Client: The target is a HEAT repeat domain-containing protein from Verrucomicrobiota, and the sequence may be only one domain of it. The binder is a 64-residue minibinder.
Target sequence: MRISRQQKLWTAWGGCALLIAMLAIAYFSGHIQFMNPANALRSQAEPDRFDGLIYIANKGTEGRRWQYLVIQTLSNDPSPDIREMAVITLRELGKDAESMKCLRKCLATEKEAIVKEAIKDLLWQWQP
Starting binder sequence: EEEEEEEEEDLTDEQMEAKILRAVAAAILASGGKPTPPEIGEIYRKAVRDVLREKLRRARRRKR

The predicted pose of the binder on its target:
């Protein structure tokens, strides 16, 4: 089977992209694994705050010790991407009455569609 | 007597990792070049967000 020069280049670049992706994931997930999420959530840099939320979400129910920070972030963070990630993080912490109270309050005032949809999806999932 | 199952299929850790890997690789490939480390970081964060958003939507339950 003959492969054109362009097909060879695309195949090789696809293999390189996969290897780069694997290395990047290992690097960033390793970096996040050892961070202090409370400090990360106080950072003025949005990527740091995002990484802090990833850390907390990865803890699952053990991450509930940071629930107050996640709720604070959902209520106050200026970035809609960070507020959406806070909703996702609350889901990973597990169904909780305080989280539901915050989600209902934030839904009433939230203006960004991506955040509103995430809140609605989570409240729907957590209905009795 | 047959219990109706809700669509609560959560993505496994392996499925999430595979989806993140594919998303990051596809974005790097689409960049057409050699993305810088900060650009790769943004690609990674977007991929994680997109996969976690999908997980949230898949775990959605509809009451009868």
């Amino acid at each position: 089977m003959r492969i054109s020069r362009q097909q060879k280049l695309w195949t090789a670049w696809g293999g390189c992209a996969l290897l780069i992706a694997m290395l990047a994931i290992a690097y960033f997930s390793g970096h996040i694994q050892f961070m202090n999420p409370a400090n990360a959530l106080r950072s003025q840099a949005e990527p740091d705050r995002f990484d802090g939320l990833i850390y907390i979400a990865n803890k699952g129910t053990e991450g509930r010790r940071w629930q107050y920070l996640v709720i604070q972030t959902l209520s106050n963070d200026p970035s809609p991407d960070i507020r959406e990630m806070a909703v996702i993080t609350l889901r990973e912490l597990g169904k909780d009455a305080e989280s539901m109270k915050c989600l209902r309050k934030c839904l009433a005032t939230e203006k960004e569609a991506i955040v509103k949809e995430a809140i609605k999806d989570l409240l729907w999932q957590w209905q009795p | 007597e047959e219990e109706e199952e809700e669509e609560e299929e959560d993505l496994t850790d392996e499925q999430m990792e595979a989806k993140i890997l594919r998303a990051v690789a596809a974005a790097i490939l689409a960049s057409g070049g050699k993305p810088t480390p900060p650009e790769i970081g943004e690609i990674y964060r977007k991929a994680v967000r997109d996969v976690l958003r999908e997980k949230l939507r898949r775990a959605r339950r509809r009451k009868r």
What does the site look like?

Consultant: It is a surface made of helices. The starting binder lays its second helix along a nonpolar stretch of the target's first long helix, around Leu18, Ala21 and Ile25. Its third helix crosses a more mixed region, with target acids Asp51, Asp81, Glu84, Glu92 and Asp121, nonpolar patches between them, and Trp124 near the far end. Every structure and every binding outcome here comes from computer modelling, not from the bench, so whether any of these sequences really binds is unknown.

Client: Round one is Arg45 to Phe. Does this substitution strengthen the binding of the binder to the target?

Consultant: Arg45 is on the binder's third helix, where it packs against the target's Pro47 and Phe50 and forms a salt bridge with Asp51. No, binding is predicted to get much weaker, so the starting sequence stays the parent sequence. The model doesn't settle on a reliable placement for Phe45. Phenylalanine carries no charge to pair with Asp51, which probably contributes.

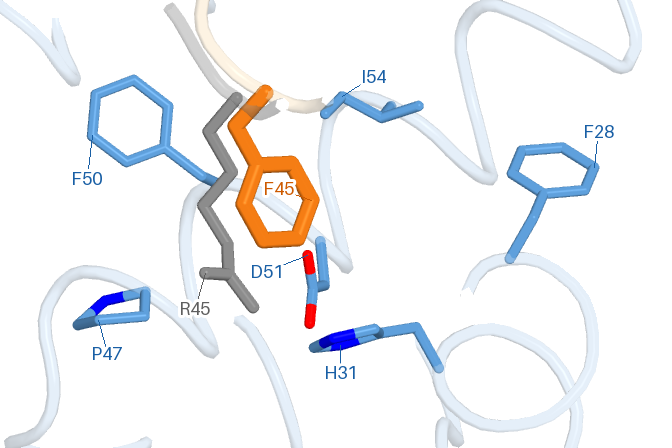
Binder Arg45 to Phe, old side chain gray and new one orange, with target residues including Pro47, Phe50 and Asp51 in blue. The close-ups each come from a single predicted structure, whose polar contacts are dashed; the text follows the consensus of the predictions, so the two can differ.

Client: Next, Arg49 to Gln. Could you give me your best estimate of whether it strengthens, weakens or preserves binding?

Consultant: Arg49, one helical turn further along, packs on the target's Phe50 and forms a salt bridge with Asp81. The substitution roughly preserves predicted binding, and the parent sequence is unchanged. Gln49 still packs on Phe50 but loses the salt bridge. In this setting, that ion pair seems to add little.

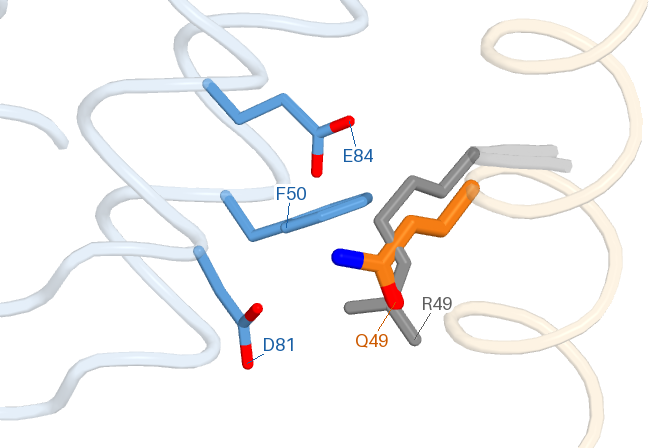
Binder Arg49 to Gln beside target Phe50, Asp81 and Glu84.

Client: Round three is Ile40 to Leu. Does it impair binding?

Consultant: Ile40 sits near the start of the third helix and only grazes the target's Ala24 and Phe28. No, it improves predicted binding, and Leu40 enters the parent sequence. Leu40 packs properly on Phe28, and the binder's Arg60 also picks up a salt bridge with the target's Glu117. The likely reason is fuller nonpolar contact with Phe28.

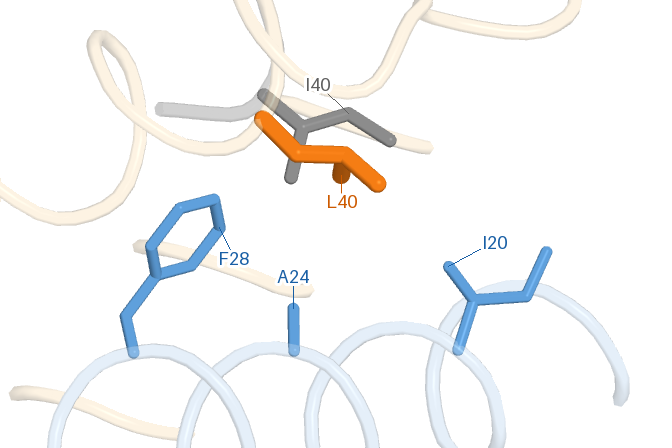
Binder Ile40 to Leu beside target Ile20, Ala24 and Phe28.

Client: Staying there, Leu40 to Arg. If that went into the binder, would the complex be more or less stable?

Consultant: Leu40 now packs on the target's Phe28. The complex is predicted to be less stable, so Leu40 stays. Arg40 still packs on Phe28, so the contacts alone don't explain the loss. One inference is that a charged side chain is poorly suited to such nonpolar surroundings.

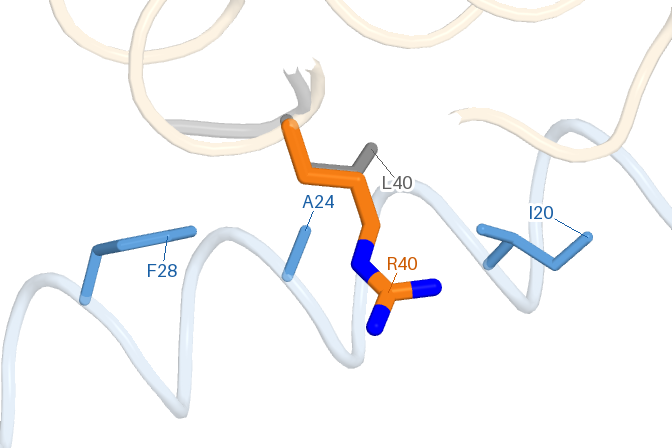
Binder Leu40 to Arg beside target Ile20, Ala24 and Phe28.

Client: Round five, Leu56 to Met. How does it compare with the parent sequence?

Consultant: Leu56, on the third helix, packs on the target's Arg91, Ala118, Asp121 and Leu122. The substitution probably outperforms the parent sequence, and Met56 is carried forward. Met56 keeps all those contacts except Asp121, and its backbone hydrogen-bonds to Gln125. Nearby, binder residues Leu52 and Lys55 now pack on Glu92, while Arg60 loses its salt bridge with Glu117. With contacts shifting both ways, the cause isn't clear; methionine's flexibility may help it fit.

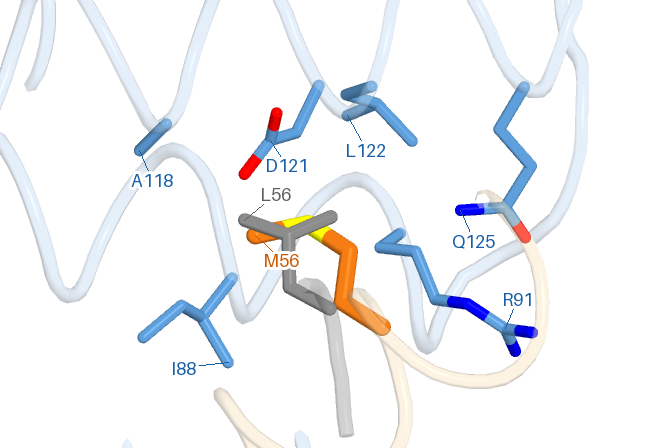
Binder Leu56 to Met among target residues including Arg91, Ala118, Leu122 and Gln125.

Client: Back to position 49, this time Arg49 to Lys. What would you expect it to do to the strength of binding, if anything?

Consultant: In the current parent, Arg49 packs on the target's Phe50 and Met85 and pairs with Asp81. The change probably strengthens binding, so Lys49 joins the parent sequence. Lys49 forms salt bridges with both Asp81 and Glu84, and packs on Phe50, Glu84, Met85 and Ile88. Pairing with two acids rather than one is the likely advantage.

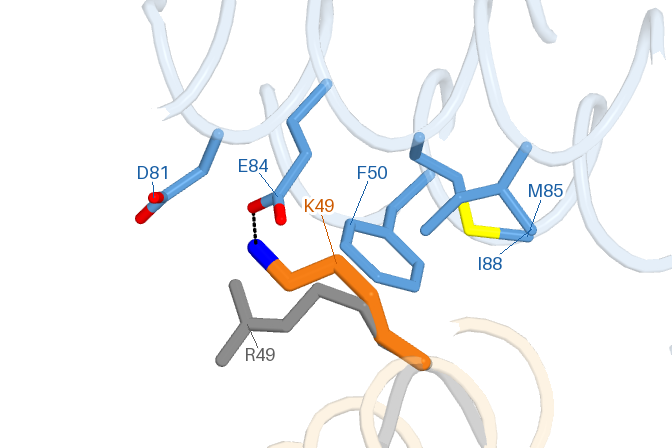
Binder Arg49 to Lys among target Phe50, Asp81, Glu84, Met85 and Ile88.

Client: Round seven is Arg60 to His. Does it strengthen binding?

Consultant: Arg60, near the end of the third helix, has salt bridges with the target's Glu117 and Asp121 and packs on Asp121 and Trp124. No, predicted binding stays about the same, and Arg60 remains. His60 keeps only the packing on Trp124. Perhaps that aromatic contact makes up for the lost ion pairs.

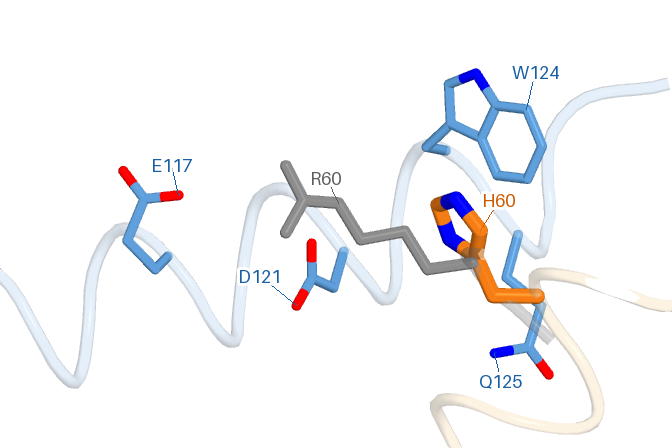
Binder Arg60 to His beside target Glu117, Asp121, Trp124 and Gln125.

Client: Now Lys49 to Gln. Does it strengthen, weaken or preserve binding, by your best estimate?

Consultant: Lys49 is the residue pairing with the target's Asp81 and Glu84 while packing on Phe50, Met85 and Ile88. The substitution weakens predicted binding by a large margin, so Lys49 stays. Gln49 keeps Phe50 and a hydrogen bond to Glu84, but loses both salt bridges and the other packing. Glutamine was roughly neutral in place of arginine earlier, but lysine makes more contacts here, so there is probably more to lose.

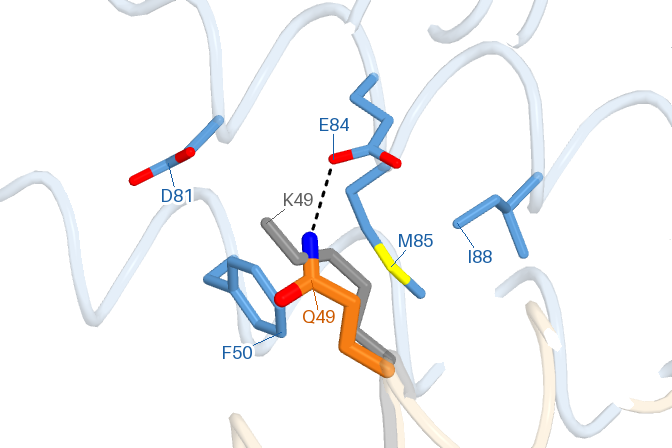
Binder Lys49 to Gln among target Phe50, Asp81, Glu84, Met85 and Ile88.

Client: Round nine, Leu52 to Val. Does it impair binding?

Consultant: Leu52 is at mid-helix, packing on the target's Ile88 and Glu92. Yes, predicted binding is badly impaired, and Leu52 is kept. Val52 still reaches Ile88 but not Glu92, and the binder's Lys49 loses its contacts with Glu84 and Met85. Valine's shorter side chain probably fills this spot poorly.

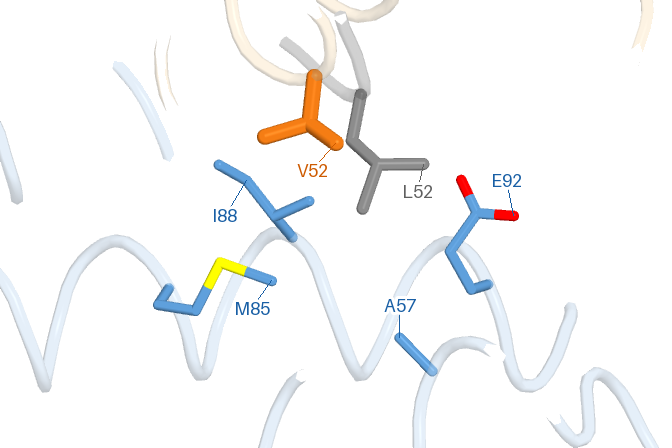
Binder Leu52 to Val beside target Ala57, Met85, Ile88 and Glu92.

Client: Then Lys63 to Phe. Would the complex be more or less stable?

Consultant: Lys63 lies at the end of the third helix, where its side chain hydrogen-bonds to the backbone of the target's Trp124 and Gln127 and packs on Trp124. The complex is predicted to be about equally stable, so the parent sequence doesn't change. Phe63 makes no lasting contact with the target. Why that costs so little isn't evident from the contacts.

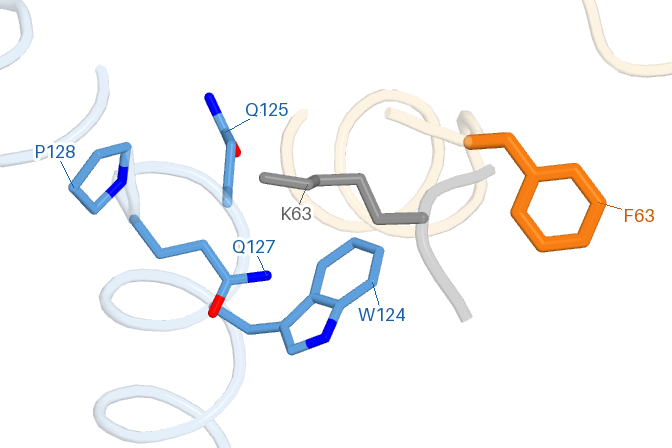
Binder Lys63 to Phe beside target Trp124, Gln125, Gln127 and Pro128.

Client: Round eleven combines four substitutions: Leu21 to Val, Val48 to Ser, Arg60 to His and Arg64 to Gln. How do they compare with the parent sequence?

Consultant: Leu21, on the second helix, packs on the target's Leu18, Ala21, Met22 and Ile25. Val48 packs on Ile54, Arg60 pairs with Glu117 and Asp121 and packs on Trp124, and Arg64, in the tail, just brushes Trp124. Together the four probably outperform the parent sequence, and all are carried forward. Val21 keeps only Ile25, and Ser48 hardly meets Ile54. However, His60 hydrogen-bonds to Asp121 while packing on it and Trp124, and Gln64 packs on Trp124. The gain belongs to the set; Arg60 to His alone was roughly neutral in the earlier parent.

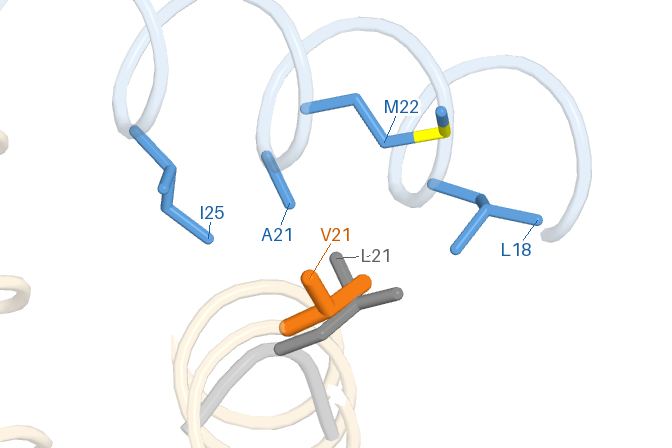
Binder Leu21 to Val, one of the four substitutions, beside target Leu18, Ala21, Met22 and Ile25.

Client: Position 52 again, with Leu52 to Phe. What would you expect it to do to binding?

Consultant: Leu52 packs on the target's Ile88 and Glu92. Probably nothing much, so Leu52 stays. Phe52 keeps both contacts and adds Ala57 and Met85. The larger side chain is evidently tolerated in the model, but its extra contacts bring no predicted gain.

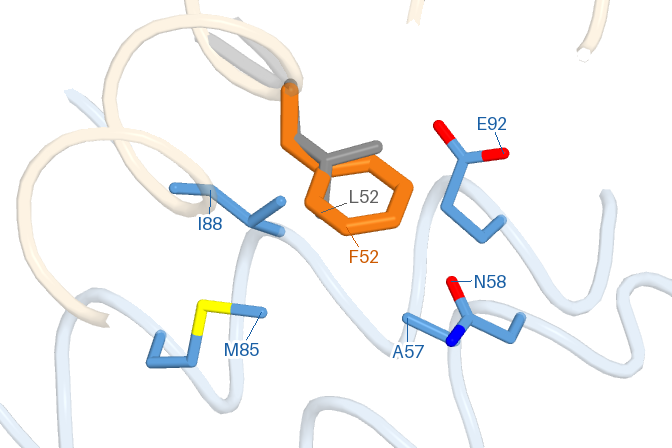
Binder Leu52 to Phe beside target Ala57, Asn58, Met85, Ile88 and Glu92.

Client: Another set of four: Ile28 to Leu, Leu29 to Phe, Ala59 to Phe and Gln64 to Glu. Do they strengthen binding?

Consultant: On the second helix, Ile28 packs on the target's Ala17, Ile20 and Ala21, and Leu29 on Trp13 and Ala17. Ala59 barely meets Arg91 and Gln125, and Gln64 packs on Trp124. No, binding is predicted to get much weaker, and none of the four is kept. Leu28 retains only Ala21, Phe29 and Glu64 have no steady contact, and Phe59 packs on Gln125. Poorer packing on the target's first helix may matter, but the individual effects can't be separated.

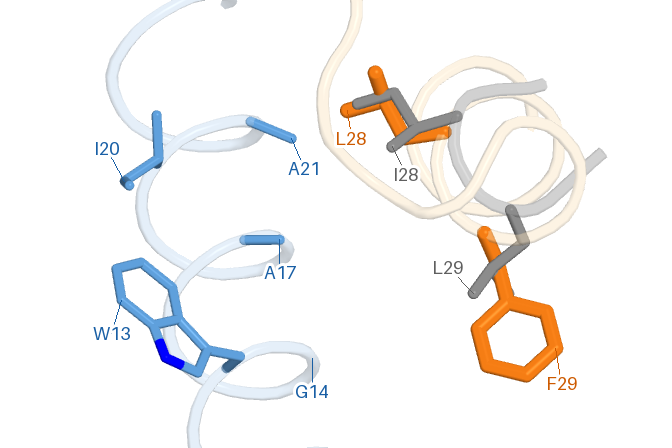
Binder Ile28 to Leu and Leu29 to Phe beside target Trp13, Gly14, Ala17, Ile20 and Ala21.

Client: Round fourteen is Lys63 to Leu. Does that strengthen, weaken or preserve binding?

Consultant: In this parent, Lys63 hydrogen-bonds to the backbone of the target's Trp124, Gln125 and Gln127, and packs on the first two. The estimate is that leucine weakens binding, so Lys63 remains. Leu63 packs only on Gln125. Its nonpolar side chain can't form those hydrogen bonds, a likely reason for the loss.

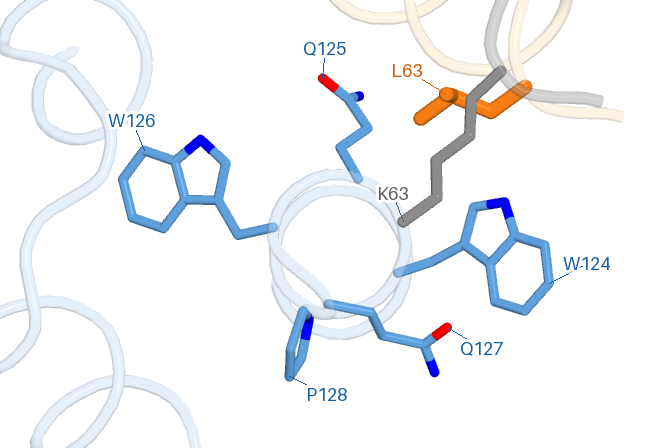
Binder Lys63 to Leu beside target Trp124, Gln125, Trp126, Gln127 and Pro128.

Client: Four more together: Ile20 to Arg, Leu29 to Glu, Tyr44 to Leu and Lys63 to Asp. Do they impair binding?

Consultant: Ile20 packs on the target's Ile25, Leu29 on Trp13 and Ala17, and Tyr44 on Ile25, Phe28 and Ile32, while Lys63 holds the backbone from Trp124 to Gln127. Yes, predicted binding is severely impaired, and the parent sequence stands. Arg20 still packs on Ile25, Glu29 keeps only Ala17, Leu44 swaps Ile32 for Ala24, and Asp63 hardly touches Gln125. Charges placed against a nonpolar helix may contribute, though no single change can be blamed.

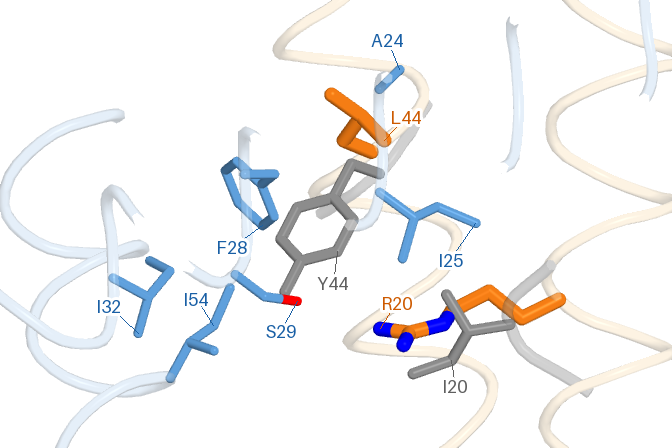
Binder Tyr44 to Leu and Ile20 to Arg among target residues including Ala24, Ile25, Phe28 and Ile32.

Client: Round sixteen, Lys63 to Gln. Would the complex be more or less stable?

Consultant: Lys63 has the same three backbone hydrogen bonds as before. The complex is predicted to be less stable, and Lys63 stays. Gln63 is polar too, but it bonds only to the backbone of Gln125, and the binder's His60 loses its hydrogen bond to Asp121. Fewer polar contacts are the probable reason.

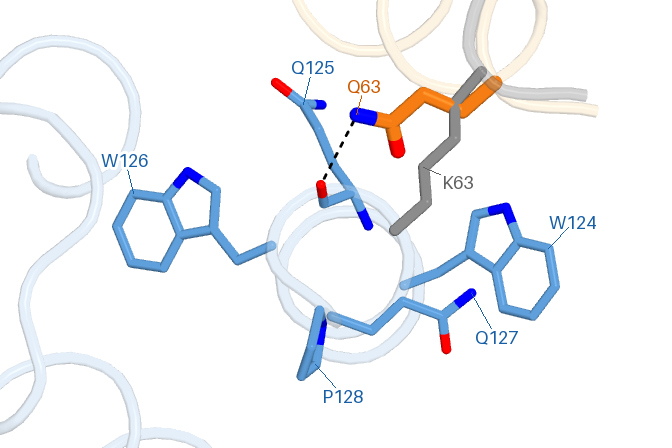
Binder Lys63 to Gln beside target Trp124, Gln125, Trp126, Gln127 and Pro128.

Client: And Tyr44 to Pro, against the parent sequence?

Consultant: Tyr44, on the third helix, packs on the target's Ile25, Phe28 and Ile32. Proline probably underperforms the parent sequence by a wide margin, so Tyr44 is retained. The model gives no dependable placement for the variant. Proline tends to disrupt helices and also lacks tyrosine's aromatic ring, so both may count.

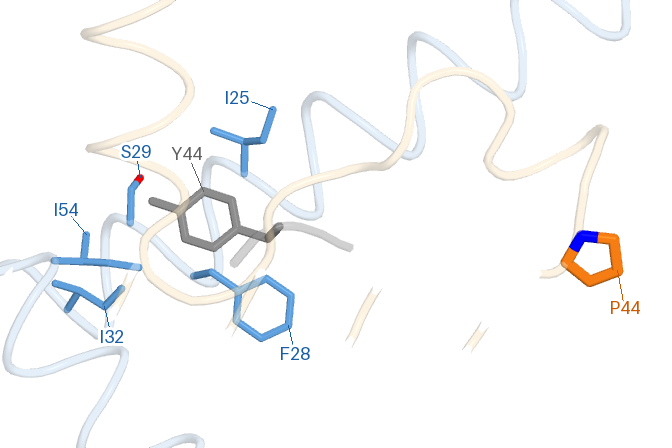
Binder Tyr44 to Pro, laid onto the earlier design's pose, beside target Ile25, Phe28, Ser29, Ile32 and Ile54.

Client: Next is His60 to Gln. What would you expect it to do to the strength of binding?

Consultant: His60 hydrogen-bonds to the target's Asp121 and packs on it and Trp124. Glutamine probably weakens binding, and His60 is kept. Gln60 retains the hydrogen bond but no longer packs on Trp124. Losing an aromatic partner for that tryptophan may be part of the reason.

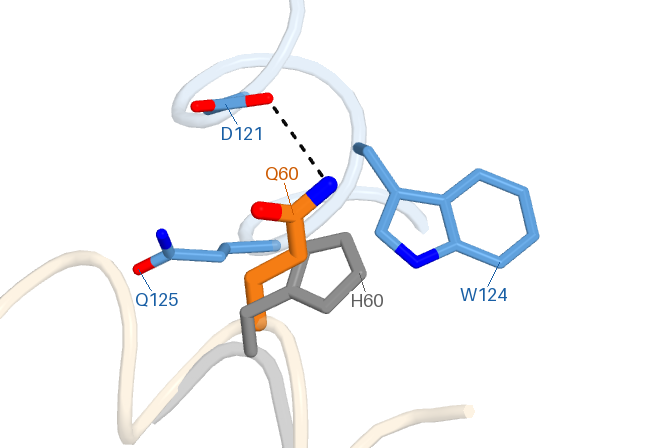
Binder His60 to Gln beside target Asp121, Trp124 and Gln125.

Client: Round nineteen is His60 to Arg. Does it strengthen binding?

Consultant: The starting contacts are the same, Asp121 and Trp124. No, binding is predicted to get weaker, so His60 stays. Arg60 packs on both residues and forms a salt bridge with Asp121, so the listed contacts don't explain the drop.

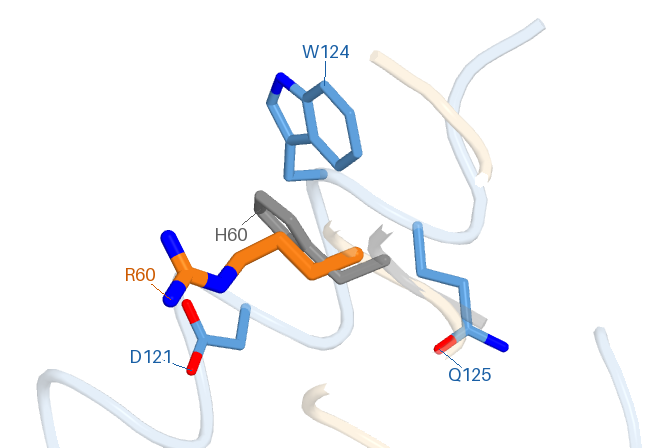
Binder His60 to Arg beside target Asp121, Trp124 and Gln125.

Client: That was the last round. Which sequence comes out best?

Consultant: It is the parent sequence from round eleven, which carries Val21, Leu40, Ser48, Lys49, Met56, His60 and Gln64. It is predicted to bind far better than the starting sequence, with a confidently modelled interface.
Final binder sequence: EEEEEEEEEDLTDEQMEAKIVRAVAAAILASGGKPTPPELGEIYRKASKDVLREKMRRAHRRKQ

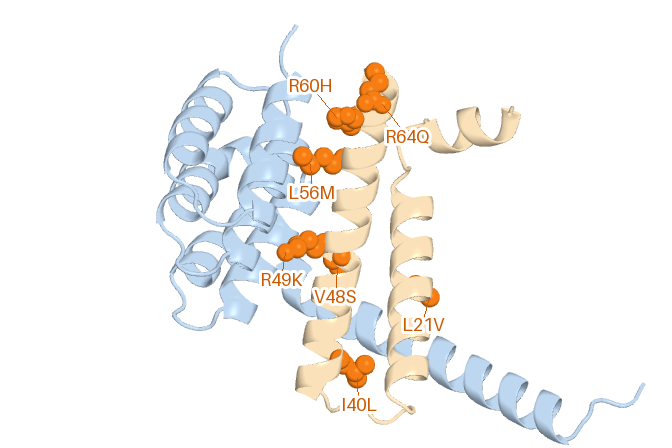
The whole final complex, target pale blue and binder pale orange, with side chains that differ from the start shown as orange spheres.

Client: So what does this target want from a binder?

Consultant: The predictions favor a nonpolar second helix, with Ile20, Val21, Val24, Ala25, Ile28 and Leu29 lying along the target's first helix. Both sets that altered positions 28 or 29 fared far worse, but other changes came with them. On the third helix, position 40 favors leucine over isoleucine or arginine, and Tyr44 packs among Ile25, Phe28 and Ile32, where proline is one to avoid.

Positive charge suits the acids. Arg45 faces Asp51, and phenylalanine there is very costly. Lys49 faces Asp81 and Glu84 and is favored over arginine, and glutamine is a poor replacement for it. Between them and the far end, position 52 wants a side chain with reach: leucine or phenylalanine, not valine. Position 56 favors methionine over leucine.

At the far end, His60 is favored over glutamine and arginine in the final setting, though histidine and arginine were about level earlier. Lys63 is favored over leucine and glutamine, probably for its hydrogen bonds to the target's backbone, but phenylalanine came out about even in an earlier parent, so that lesson is less firm.